Interviewer: What surface of the target does this binder cover?

Designer: The target is a DUF4352 domain-containing protein from Amycolatopsis, and the binder is an antibody Fv. The site is a stretch of strand with loops around it. It mixes greasy residues with several acidic ones, and an exposed tyrosine sits at one side. The HC lies along the strand and the LC closes around that tyrosine. Structures and binding outcomes alike are computed, from a model's scoring of predicted interfaces, and none of it is measured.

Interviewer: Here are the sequences, with residues counted straight along each chain.
Target: MARQSVDTQQVTLTGTDAGGTSPTAEGDIVDTGGTVFLLVSNTGASPATVTVQSQATYYGLDVEDLAVSVPAGATRAIGPLITEPFGFPASDANYKRAFVDYTGTVADLKRSVLSLT
Starting binder, HC and LC: VH: EVQLLESGGGVVQPGGSLRLSCAASGFLLSTKGMNWVRQAPGRGLEWVSAIYRNKGDTYYADSVKGRFTISRDNSKNTLYLQMNSLRAEDTAVYYCAKRPSVSLFDPNPTDSGYWGQGTLVTVSS VL: DIVMTQSPLSLPVTPGEPASISCRSSQSLVYSDGLPGLDWYLQKPGQSPQLLIYLASNRFSGVPDRFSGSGSGTDFTLKISRVEAEDVGVYYCMQRLQYPRTFGQGTRLEIK

Modelled complex:
Amino acid sequence: MARQSVDTQQVTLTGTDAGGTSPTAEGDIVDTGGTVFLLVSNTGASPATVTVQSQATYYGLDVEDLAVSVPAGATRAIGPLITEPFGFPASDANYKRAFVDYTGTVADLKRSVLSLT
Amino acid sequence: EVQLLESGGGVVQPGGSLRLSCAASGFLLSTKGMNWVRQAPGRGLEWVSAIYRNKGDTYYADSVKGRFTISRDNSKNTLYLQMNSLRAEDTAVYYCAKRPSVSLFDPNPTDSGYWGQGTLVTVSS
Amino acid sequence: DIVMTQSPLSLPVTPGEPASISCRSSQSLVYSDGLPGLDWYLQKPGQSPQLLIYLASNRFSGVPDRFSGSGSGTDFTLKISRVEAEDVGVYYCMQRLQYPRTFGQGTRLEIK
């Protein structure tokens, strides 16, 4: 099973439909950048966790992933998804993109990847 | 809770081969840097090999380069060390170890890493 | 390879007294920003190694303040201000500057 590549939507002056779609258990591949963020809403009865994987090391140690709780009924804007530490290096097919994982009841989640230009 | 369980050690003749396994639980192996470290009887620690998370770049001590191969199977959450052309000086307890982590916001370690209990490899004729 | 040399290799200590362990590297362990890539580990009897000190002088969370690290460049010291019974084991320095990672030979701390 493969991660879903999620297109980045640009936030515009006329408004951007950020209602999103549900992720799957395989998680997402998203763009990184200083203006890129993830919008996640949870309509379920239990909290969910959104994890943005870190690809960085610091003095030979692994930099921890970014883990964000989205409580039942809540919406969270998560970002900026800065390329360092979240983006893959140039030697990877996913260069400058990040992996995002979801736990909890994924069918109750909606997410969008958004950017301010 | 993090657990690492090594297996596959034993007695082998010089020039022989063994494959060590390290079954991980409590975390996904693909998300963490992993090491093999060995300790000869009555001796100190010697780093043997590392595999980076995700893409899985590998590194080896000069003493094992070309003879040992570190790998992992993410579907089984298991780390391996393939040891070929074994020599008497390879006799040791072999530990698998999760690399310590630092927080996103500063360089302070958030865990000390974790080491398994080790598996003994004896190379003798 | 960076060679790490510890002294002493055996350190009998009376409880309540101080202890000092030296670690010397064959080349400077300083990263480009000035931080030293030197850690100290303790392997208690029958246990896996545990991180005590990172980047030469920083105590890992939960490590008692009787442990302190110092040094830069090639010369490093771990001090225990008052040795307690639970401090017995083998202490290792390890460099994190480059691959291959290398450890010192270990210092066995024992209660007299």
């Amino acid at each position: 099973m493969a991660r879903q590549s999620v297109d980045t939507q640009q936030v515009t002056l006329t408004g951007t439909d950020a209602g999103g779609t549900s992720p799957t258990a395989e998680g997402d591949i998203v763009d990184t950048g200083g203006t890129v963020f993830l919008l996640v809403s949870n309509t379920g009865a239990s909290p969910a966790t959104v994890t943005v994987q870190s690809q960085a090391t610091y003095y030979g140690l692994d930099v921890e992933d970014l883990a964000v709780s989205v409580p039942a009924g809540a919406t969270r804007a998560i970002g900026p998804l800065i390329t360092e530490p979240f983006g893959f290096p140039a030697s990877d097919a996913n260069y400058k993109r990040a992996f995002v994982d979801y736990t909890g009841t994924v069918a109750d989640l909606k997410r969008s990847v958004l950017s301010l230009t | 809770e993090v657990q690492l369980l090594e297996s596959g050690g034993g007695v082998v003749q010089p020039g022989g081969s063994l494959r060590l396994s390290c079954a991980a639980s409590g975390f996904l192996l693909s998300t963490k840097g992993m090491n093999w470290v060995r300790q000869a009887p009555g001796r100190g620690l010697e780093w043997v090999s590392a595999i980076y998370r995700n893409k899985g770049d590998t590194y080896y001590a000069d003493s094992v380069k070309g003879r040992f191969t570190i790998s992992r199977d993410n579907s089984k959450n298991t780390l391996y060390l393939q040891m070929n052309s074994l020599r008497a000086e390879d006799t040791a307890v072999y530990y698998c170890a999760k690399r310590p982590s630092v927080s996103l916001f500063d360089p302070n370690p958030t865990d000390s890493g974790y080491w398994g209990q080790g598996t003994l490899v004896t190379v003798s004729s | 390879d960076i060679v790490m040399t510890q002294s002493p290799l055996s350190l009998p200590v009376t409880p309540g007294e101080p202890a000092s362990i030296s670690c010397r590297s064959s080349q400077s362990l300083v990263y480009s920003d000035g931080l030293p890539g030197l850690d100290w580990y303790l392997q208690k009897p029958g246990q896996s190694p545990q991180l005590l000190i990172y980047l030469a002088s920083n105590r890992f969370s939960g490590v008692p303040d009787r442990f302190s690290g110092s040094g830069s460049g090639t010369d490093f010291t771990l001090k225990i201000s008052r040795v307690e019974a639970e401090d017995v084991g083998v202490y290792y320095c390890m460099q994190r500057l480059q691959y291959p990672r290398t450890f010192g030979q270990g210092t066995r701390l024992e209660i007299k």
The first mutant carries two LC changes, Y31F and D33Y. For predicted binding to the target, is it an upgrade or a downgrade?

Designer: Both residues sit in the first LC loop, against the target's Tyr59. Tyr31 hydrogen-bonds to the backbone of Tyr59 and packs against it, and Asp33 hydrogen-bonds to Tyr59 and also packs there. The mutant is a predicted downgrade, so the parent sequence stays as it is. Phe31 keeps the packing but loses the hydrogen bond, and Tyr33 makes only marginal contact. The likely reason is the lost polar contact with Tyr59, though the pair doesn't show which change costs more.

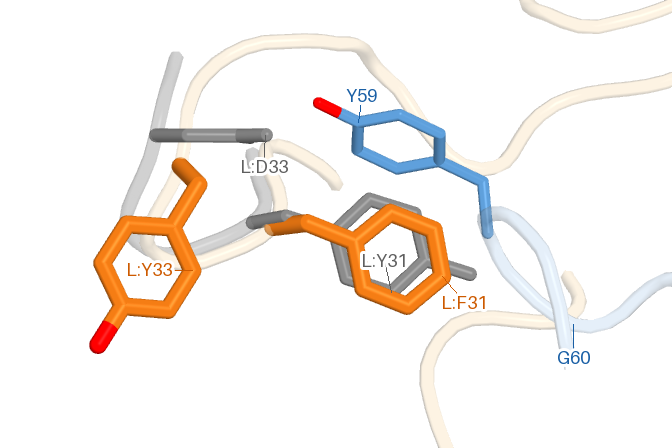
LC Y31F and D33Y near the target's Tyr59 and Gly60, with the old side chains gray, the new ones orange and the target's residues blue. In every panel, a dashed line is a polar contact in that particular model; a bond that most other predictions lack is treated as absent in the text.

Interviewer: Now V102K in the HC together with R96H in the LC. Could you give me your verdict on the pair: a help, a hindrance, or neither for predicted binding?

Designer: HC Val102 is in the third HC loop, packed against the target's Leu61 and Val63, with backbone hydrogen bonds to Asp62 and Glu64. LC Arg96, in the third LC loop, hydrogen-bonds to the backbone of Tyr59 and packs on Tyr59 and Leu61. The pair is a predicted hindrance and isn't kept. Lys102 holds those contacts and adds Tyr58, while His96 keeps only Tyr59. My inference is that the shorter histidine gives up useful reach, but the lysine could share the blame.

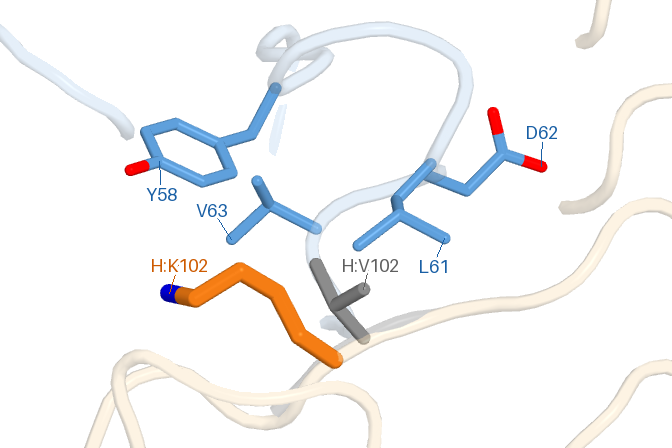
HC V102K beside the target's Tyr58, Leu61, Asp62 and Val63.

Interviewer: Here's a claim about L104H in the HC: this mutant and the parent sequence are predicted to bind about equally. True or false?

Designer: Leu104, also in the third HC loop, nestles among the target's Val63, Leu66 and Phe86. The claim is false; the mutant is predicted to bind far worse, and the change is dropped. The model no longer settles on a reliable pose, so there are no new contacts to read. The probable cause is a polar histidine replacing a greasy leucine in a greasy pocket.

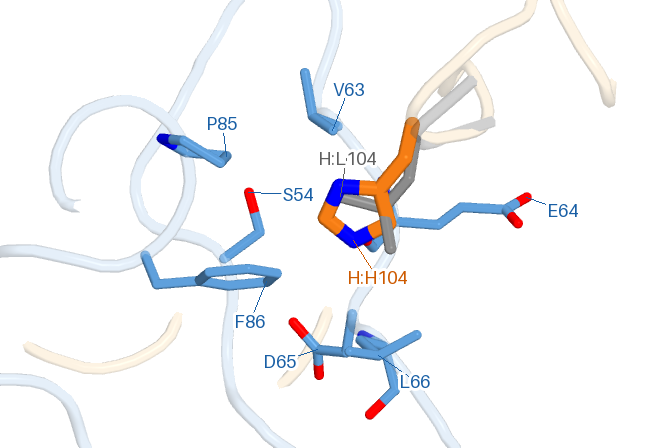
HC L104H among target residues including Val63, Leu66, Pro85 and Phe86.

Interviewer: Next, T31V in the first HC loop. Is this mutant worse at binding than the parent sequence, as the model sees it?

Designer: Thr31 does little in the parent sequence, just grazing the target's Gln53. Yes, the mutant is predicted to be worse, and Thr31 stays. Val31 actually packs more fully on Gln53. Its neighbor HC Arg53, however, loses its salt bridge with Asp62 and its hydrogen bond to the backbone of Ala56. Losing that charge pairing is the likelier explanation, since the new contact at position 31 is no loss in itself.

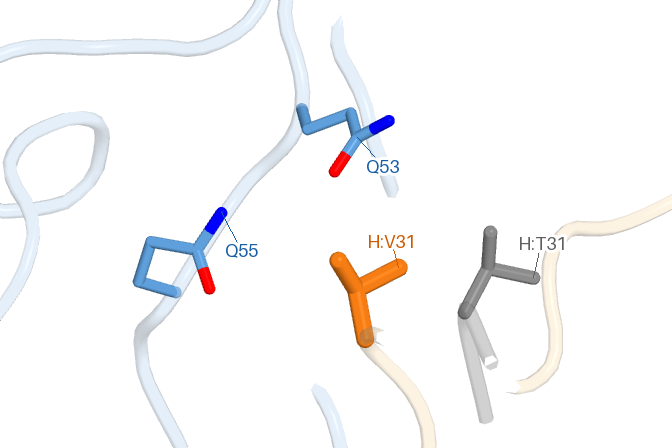
HC T31V near the target's Gln53 and Gln55.

Interviewer: Move to the second HC loop and N54Y. Does predicted binding rise after this change?

Designer: Asn54 hydrogen-bonds to the target's Gln55 and packs on Phe88. Yes, predicted binding rises, and N54Y joins the parent sequence. Tyr54 packs on Gln53 and Asp65 instead, and hydrogen-bonds to Asp65. Nearby, HC Arg53 gains a salt bridge with Asp65, and HC Lys55 gains one with Asp92. A plausible reason is size plus polarity: tyrosine offers a broad ring and a hydroxyl where asparagine is small.

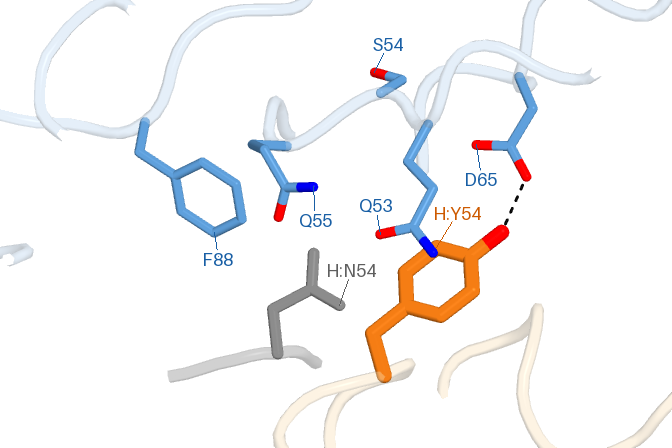
HC N54Y with target residues including Gln53, Gln55, Asp65 and Phe88.

Interviewer: My supervisor asked me to check L35F in the LC, so I'd be grateful for your help: is this mutant predicted to be a better binder than the parent sequence?

Designer: Leu35 is in the first LC loop and packs on the target's Tyr59. No, the two are predicted to be on par, so the change isn't carried forward. Phe35 packs on the same tyrosine. One greasy side chain seems to stand in for another here.

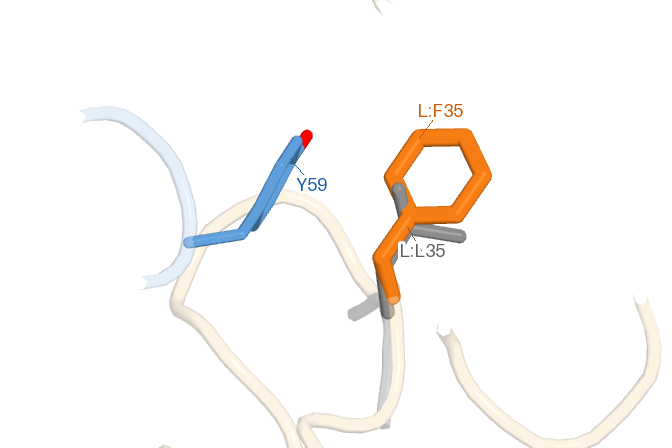
LC L35F against the target's Tyr59.

Interviewer: Back to HC position 54, this time Y54S. For predicted binding to the target, an upgrade or a downgrade?

Designer: Tyr54 now packs on the target's Gln53 and Asp65 and hydrogen-bonds to Asp65. The mutant is a large predicted downgrade, so Tyr54 stays. Ser54 manages only a hydrogen bond to Gln53, and the salt bridge between HC Lys55 and Asp92 disappears too. Serine is probably just too small to replace what the tyrosine covers.

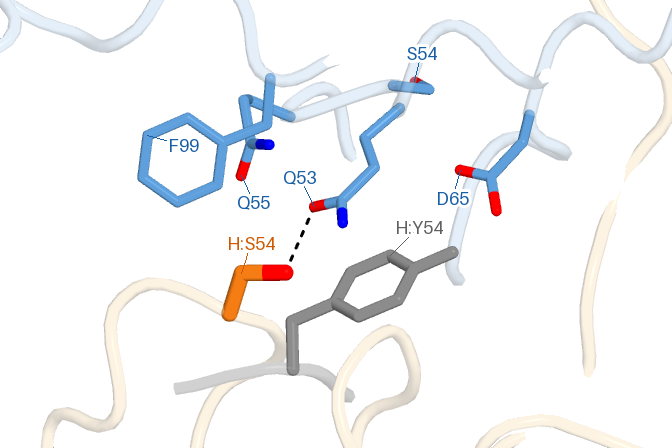
HC Y54S with target residues including Gln53, Gln55 and Asp65.

Interviewer: What's your verdict on V102P in the HC: a help, a hindrance, or neither for predicted binding?

Designer: Val102 packs on the target's Leu61 and Val63 and makes backbone hydrogen bonds to both Asp62 and Glu64. The change is a predicted hindrance, and valine stays. Pro102 packs on Tyr58 and Leu61 but keeps only the backbone hydrogen bond to Glu64. HC Arg99 also loses its salt bridge with Asp62. Proline restricts the backbone and its hydrogen bonding, which likely suits this strand-hugging stretch poorly.

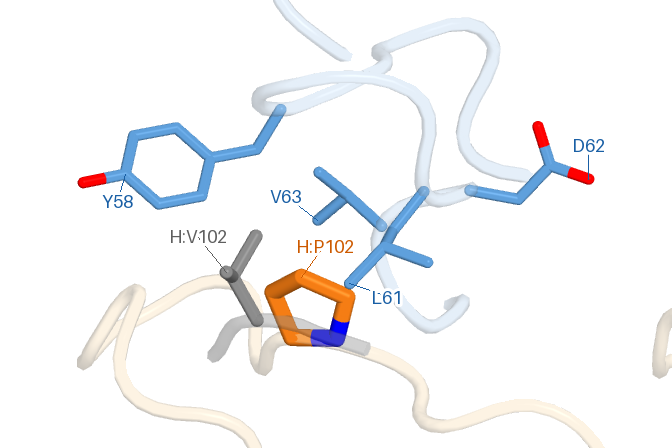
HC V102P beside the target's Tyr58, Leu61, Asp62 and Val63.

Interviewer: Another claim, about R53Y in the HC: the mutant and the parent sequence are predicted to bind the target about equally. True or false?

Designer: Arg53 is a busy residue in the second HC loop. It hydrogen-bonds to the backbone of the target's Ser54, Ala56 and Val63, packs on Asp62, and forms salt bridges with Asp62 and Asp65. The claim is false; the mutant is predicted to bind far worse, and Arg53 stays. Tyr53 finds no lasting contact with the target, and neighboring HC Tyr54 loses its hold on Gln53 and Asp65. The likely reason is charge: tyrosine can't pair with the two aspartates as arginine does.

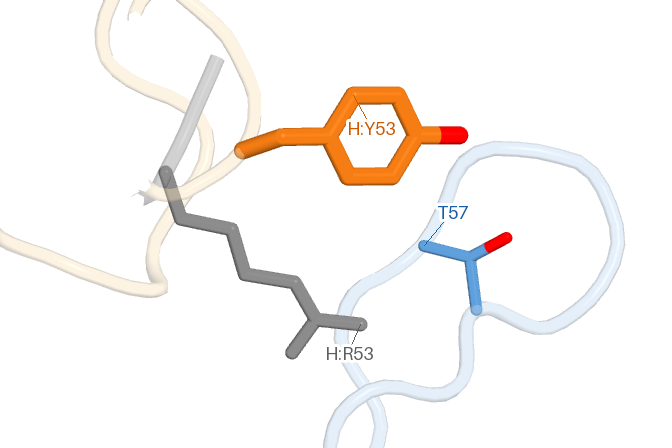
HC R53Y near the target's Thr57, with the old binder laid onto the new pose.

Interviewer: Now two changes together, K55H in the HC and Y31F in the LC. Is the mutant predicted to be worse at binding than the parent sequence?

Designer: HC Lys55 forms a salt bridge with the target's Asp92, while LC Tyr31 hydrogen-bonds to the backbone of Tyr59 and packs on it. No, they're predicted to be comparable, and neither change is adopted. His55 swaps the salt bridge for packing on Phe88 and Pro89. Phe31 keeps the packing on Tyr59 without the hydrogen bond. Perhaps neither lost polar contact matters much, although two opposing effects could also cancel.

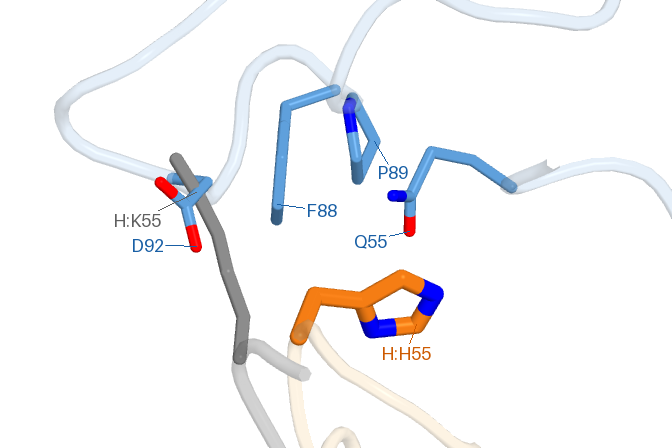
HC K55H near the target's Gln55, Phe88, Pro89 and Asp92, with the old binder laid onto the new pose.

Interviewer: Position 53 again, with R53K in the HC. Does predicted binding rise?

Designer: Arg53 still has the contacts I described: three backbone hydrogen bonds, plus salt bridges with Asp62 and Asp65. Yes, predicted binding rises, and R53K enters the parent sequence. Lys53 keeps the hydrogen bonds to the backbone of Ser54 and Val63 and the salt bridge with Asp65, but gives up Ala56 and Asp62. Elsewhere, HC Lys32 gains a salt bridge with Glu64, and HC Ser101 a hydrogen bond to it. Lysine keeps the positive charge this acidic patch seems to want; why it should beat arginine is less clear from the contacts.

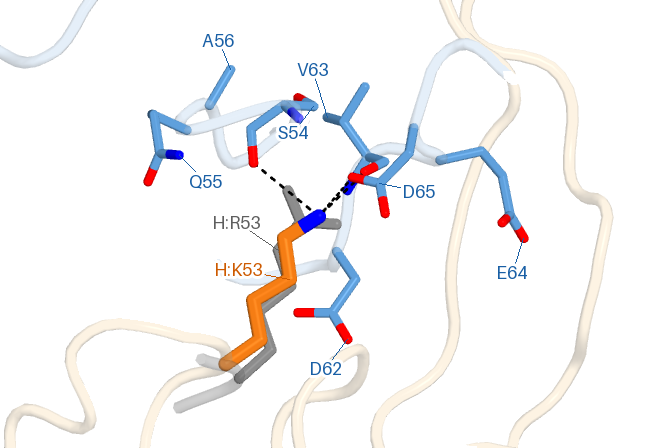
HC R53K with target residues including Ser54, Ala56, Asp62, Val63 and Asp65.

Interviewer: My supervisor would also like a check on L35D in the LC: is this mutant predicted to be a better binder than the parent sequence?

Designer: Leu35 packs on the target's Tyr59, as before. No, it's predicted to be a much poorer binder, and leucine stays. Asp35 still packs on Tyr59, so the contacts alone don't explain so large a drop. My inference is that a charged side chain is badly placed in a spot that suits greasy ones.

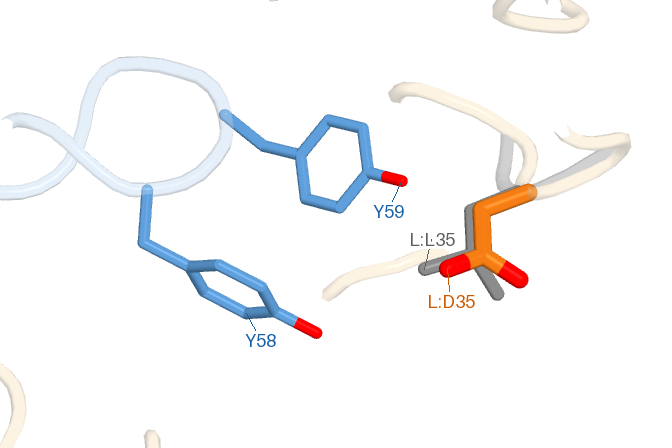
LC L35D near the target's Tyr58 and Tyr59.

Interviewer: Consider K55G in the HC. For predicted binding, an upgrade or a downgrade?

Designer: Lys55 packs on the target's Phe88 and forms a salt bridge with Asp92. Neither; it's a predicted sideways move, and lysine stays. Gly55 has no side chain and makes no lasting contact with the target. So the lysine's contacts, at the edge of the site, probably contribute little.

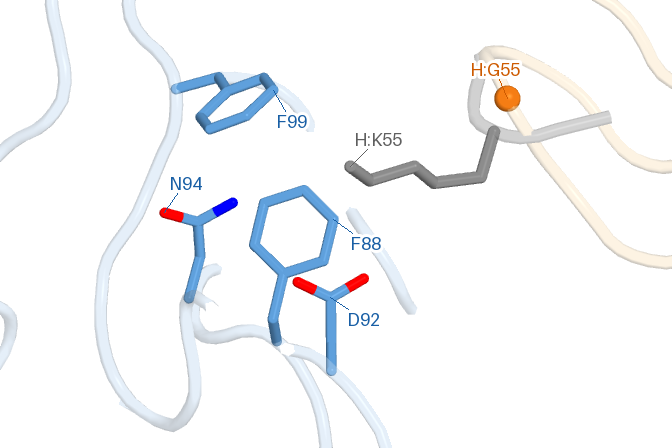
HC K55G near target residues including Phe88 and Asp92.

Interviewer: Another pair: Y52R in the HC and R96H in the LC. A help, a hindrance, or neither for predicted binding?

Designer: HC Tyr52, in the second loop, packs on the target's Thr57. LC Arg96 hydrogen-bonds to the backbone of Tyr59 and packs on Gly60 and Leu61. The pair is a predicted hindrance, and both changes are dropped. Arg52 hydrogen-bonds to the backbone of Gln55, and His96 keeps its hydrogen bond but packs on Tyr59 instead. HC Arg99 loses its salt bridge with Asp62, and HC Lys32 its own with Glu64. Those lost charge pairs are the likely cost, but I can't assign them to either change.

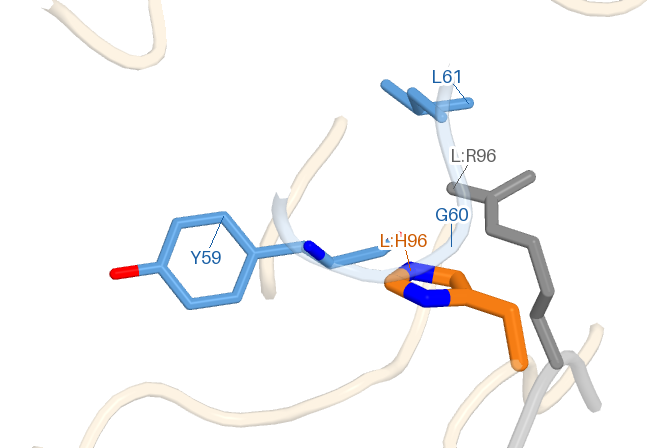
LC R96H near the target's Tyr59, Gly60 and Leu61.

Interviewer: And P100L with S103G, both in the third HC loop. True or false: this mutant and the parent sequence are predicted to bind about equally?

Designer: Pro100 packs on the target's Leu61 and shares backbone hydrogen bonding with Asp62. Ser103 has only slight contact with Val63 and Glu64. The claim is false; the mutant is predicted to bind better, and both changes enter the parent sequence. Leu100 and Gly103 repeat the old contacts almost exactly. The gains are elsewhere: LC Tyr31 and LC Arg101 pick up hydrogen bonds to the backbone of Tyr59 and Gly60, and HC Val102 packs on Leu61. Perhaps the loop settles a little differently, but the contacts don't settle it, or say which change matters.

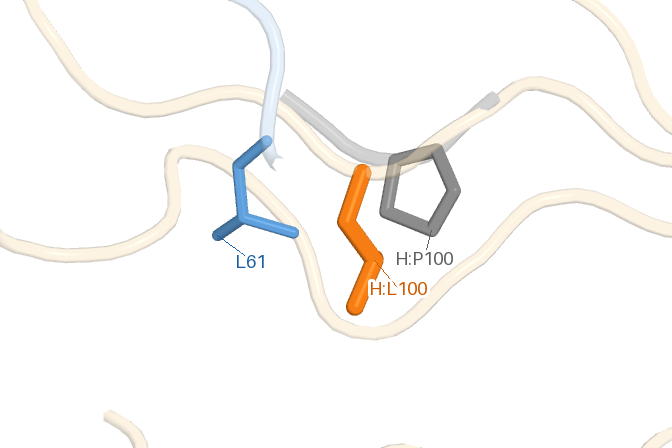
HC P100L against the target's Leu61.

Interviewer: Where does that leave the design?

Designer: With the overall best, which carries R53K, N54Y, P100L and S103G in the HC and an unchanged LC. It's predicted to bind far better than the starting design.
Final binder, HC and LC: VH: EVQLLESGGGVVQPGGSLRLSCAASGFLLSTKGMNWVRQAPGRGLEWVSAIYKYKGDTYYADSVKGRFTISRDNSKNTLYLQMNSLRAEDTAVYYCAKRLSVGLFDPNPTDSGYWGQGTLVTVSS VL: DIVMTQSPLSLPVTPGEPASISCRSSQSLVYSDGLPGLDWYLQKPGQSPQLLIYLASNRFSGVPDRFSGSGSGTDFTLKISRVEAEDVGVYYCMQRLQYPRTFGQGTRLEIK

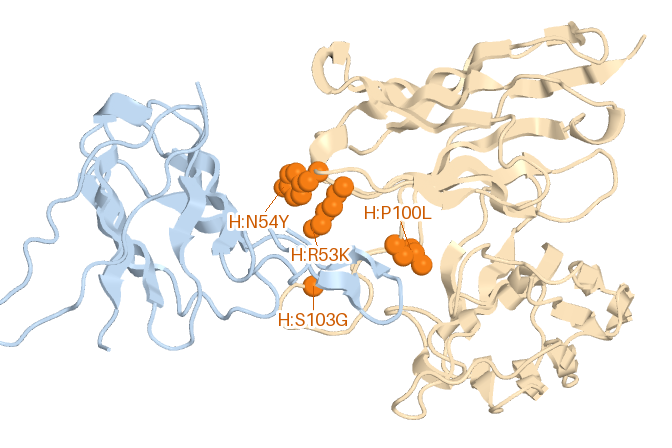
The whole final complex, with the target pale blue, the binder pale orange and the side chains that differ from the start shown as orange spheres.

Interviewer: So what does this target want from a binder?

Designer: The predictions favor positive charge at HC 53, facing Asp62 and Asp65: lysine beats arginine, and tyrosine fails badly. At HC 54 they favor a large aromatic with a hydroxyl. Tyrosine beats asparagine there, and serine is far too little.

In the third HC loop, position 104 wants a greasy side chain among Val63, Leu66 and Phe86, not histidine. Valine suits position 102. Proline is worse there, and lysine appears only in a losing pair. Leucine at 100 with glycine at 103 is favored as a pair, with the credit unassigned.

In the LC, position 35 wants leucine or phenylalanine against Tyr59, never aspartate. Arginine at 96 looks worth keeping, since histidine features in two losing pairs, though never alone. Phenylalanine at LC 31 is tolerated beside K55H, which shifts suspicion in that first pair toward D33Y without proving it.

HC 55 is forgiving: glycine costs nothing noticeable. At HC 31, threonine is safer than valine, even though valine touches the target more. The broad lesson is to match the acidic patch with positive charge, keep the greasy spots greasy, and not assume that more contact means better predicted binding.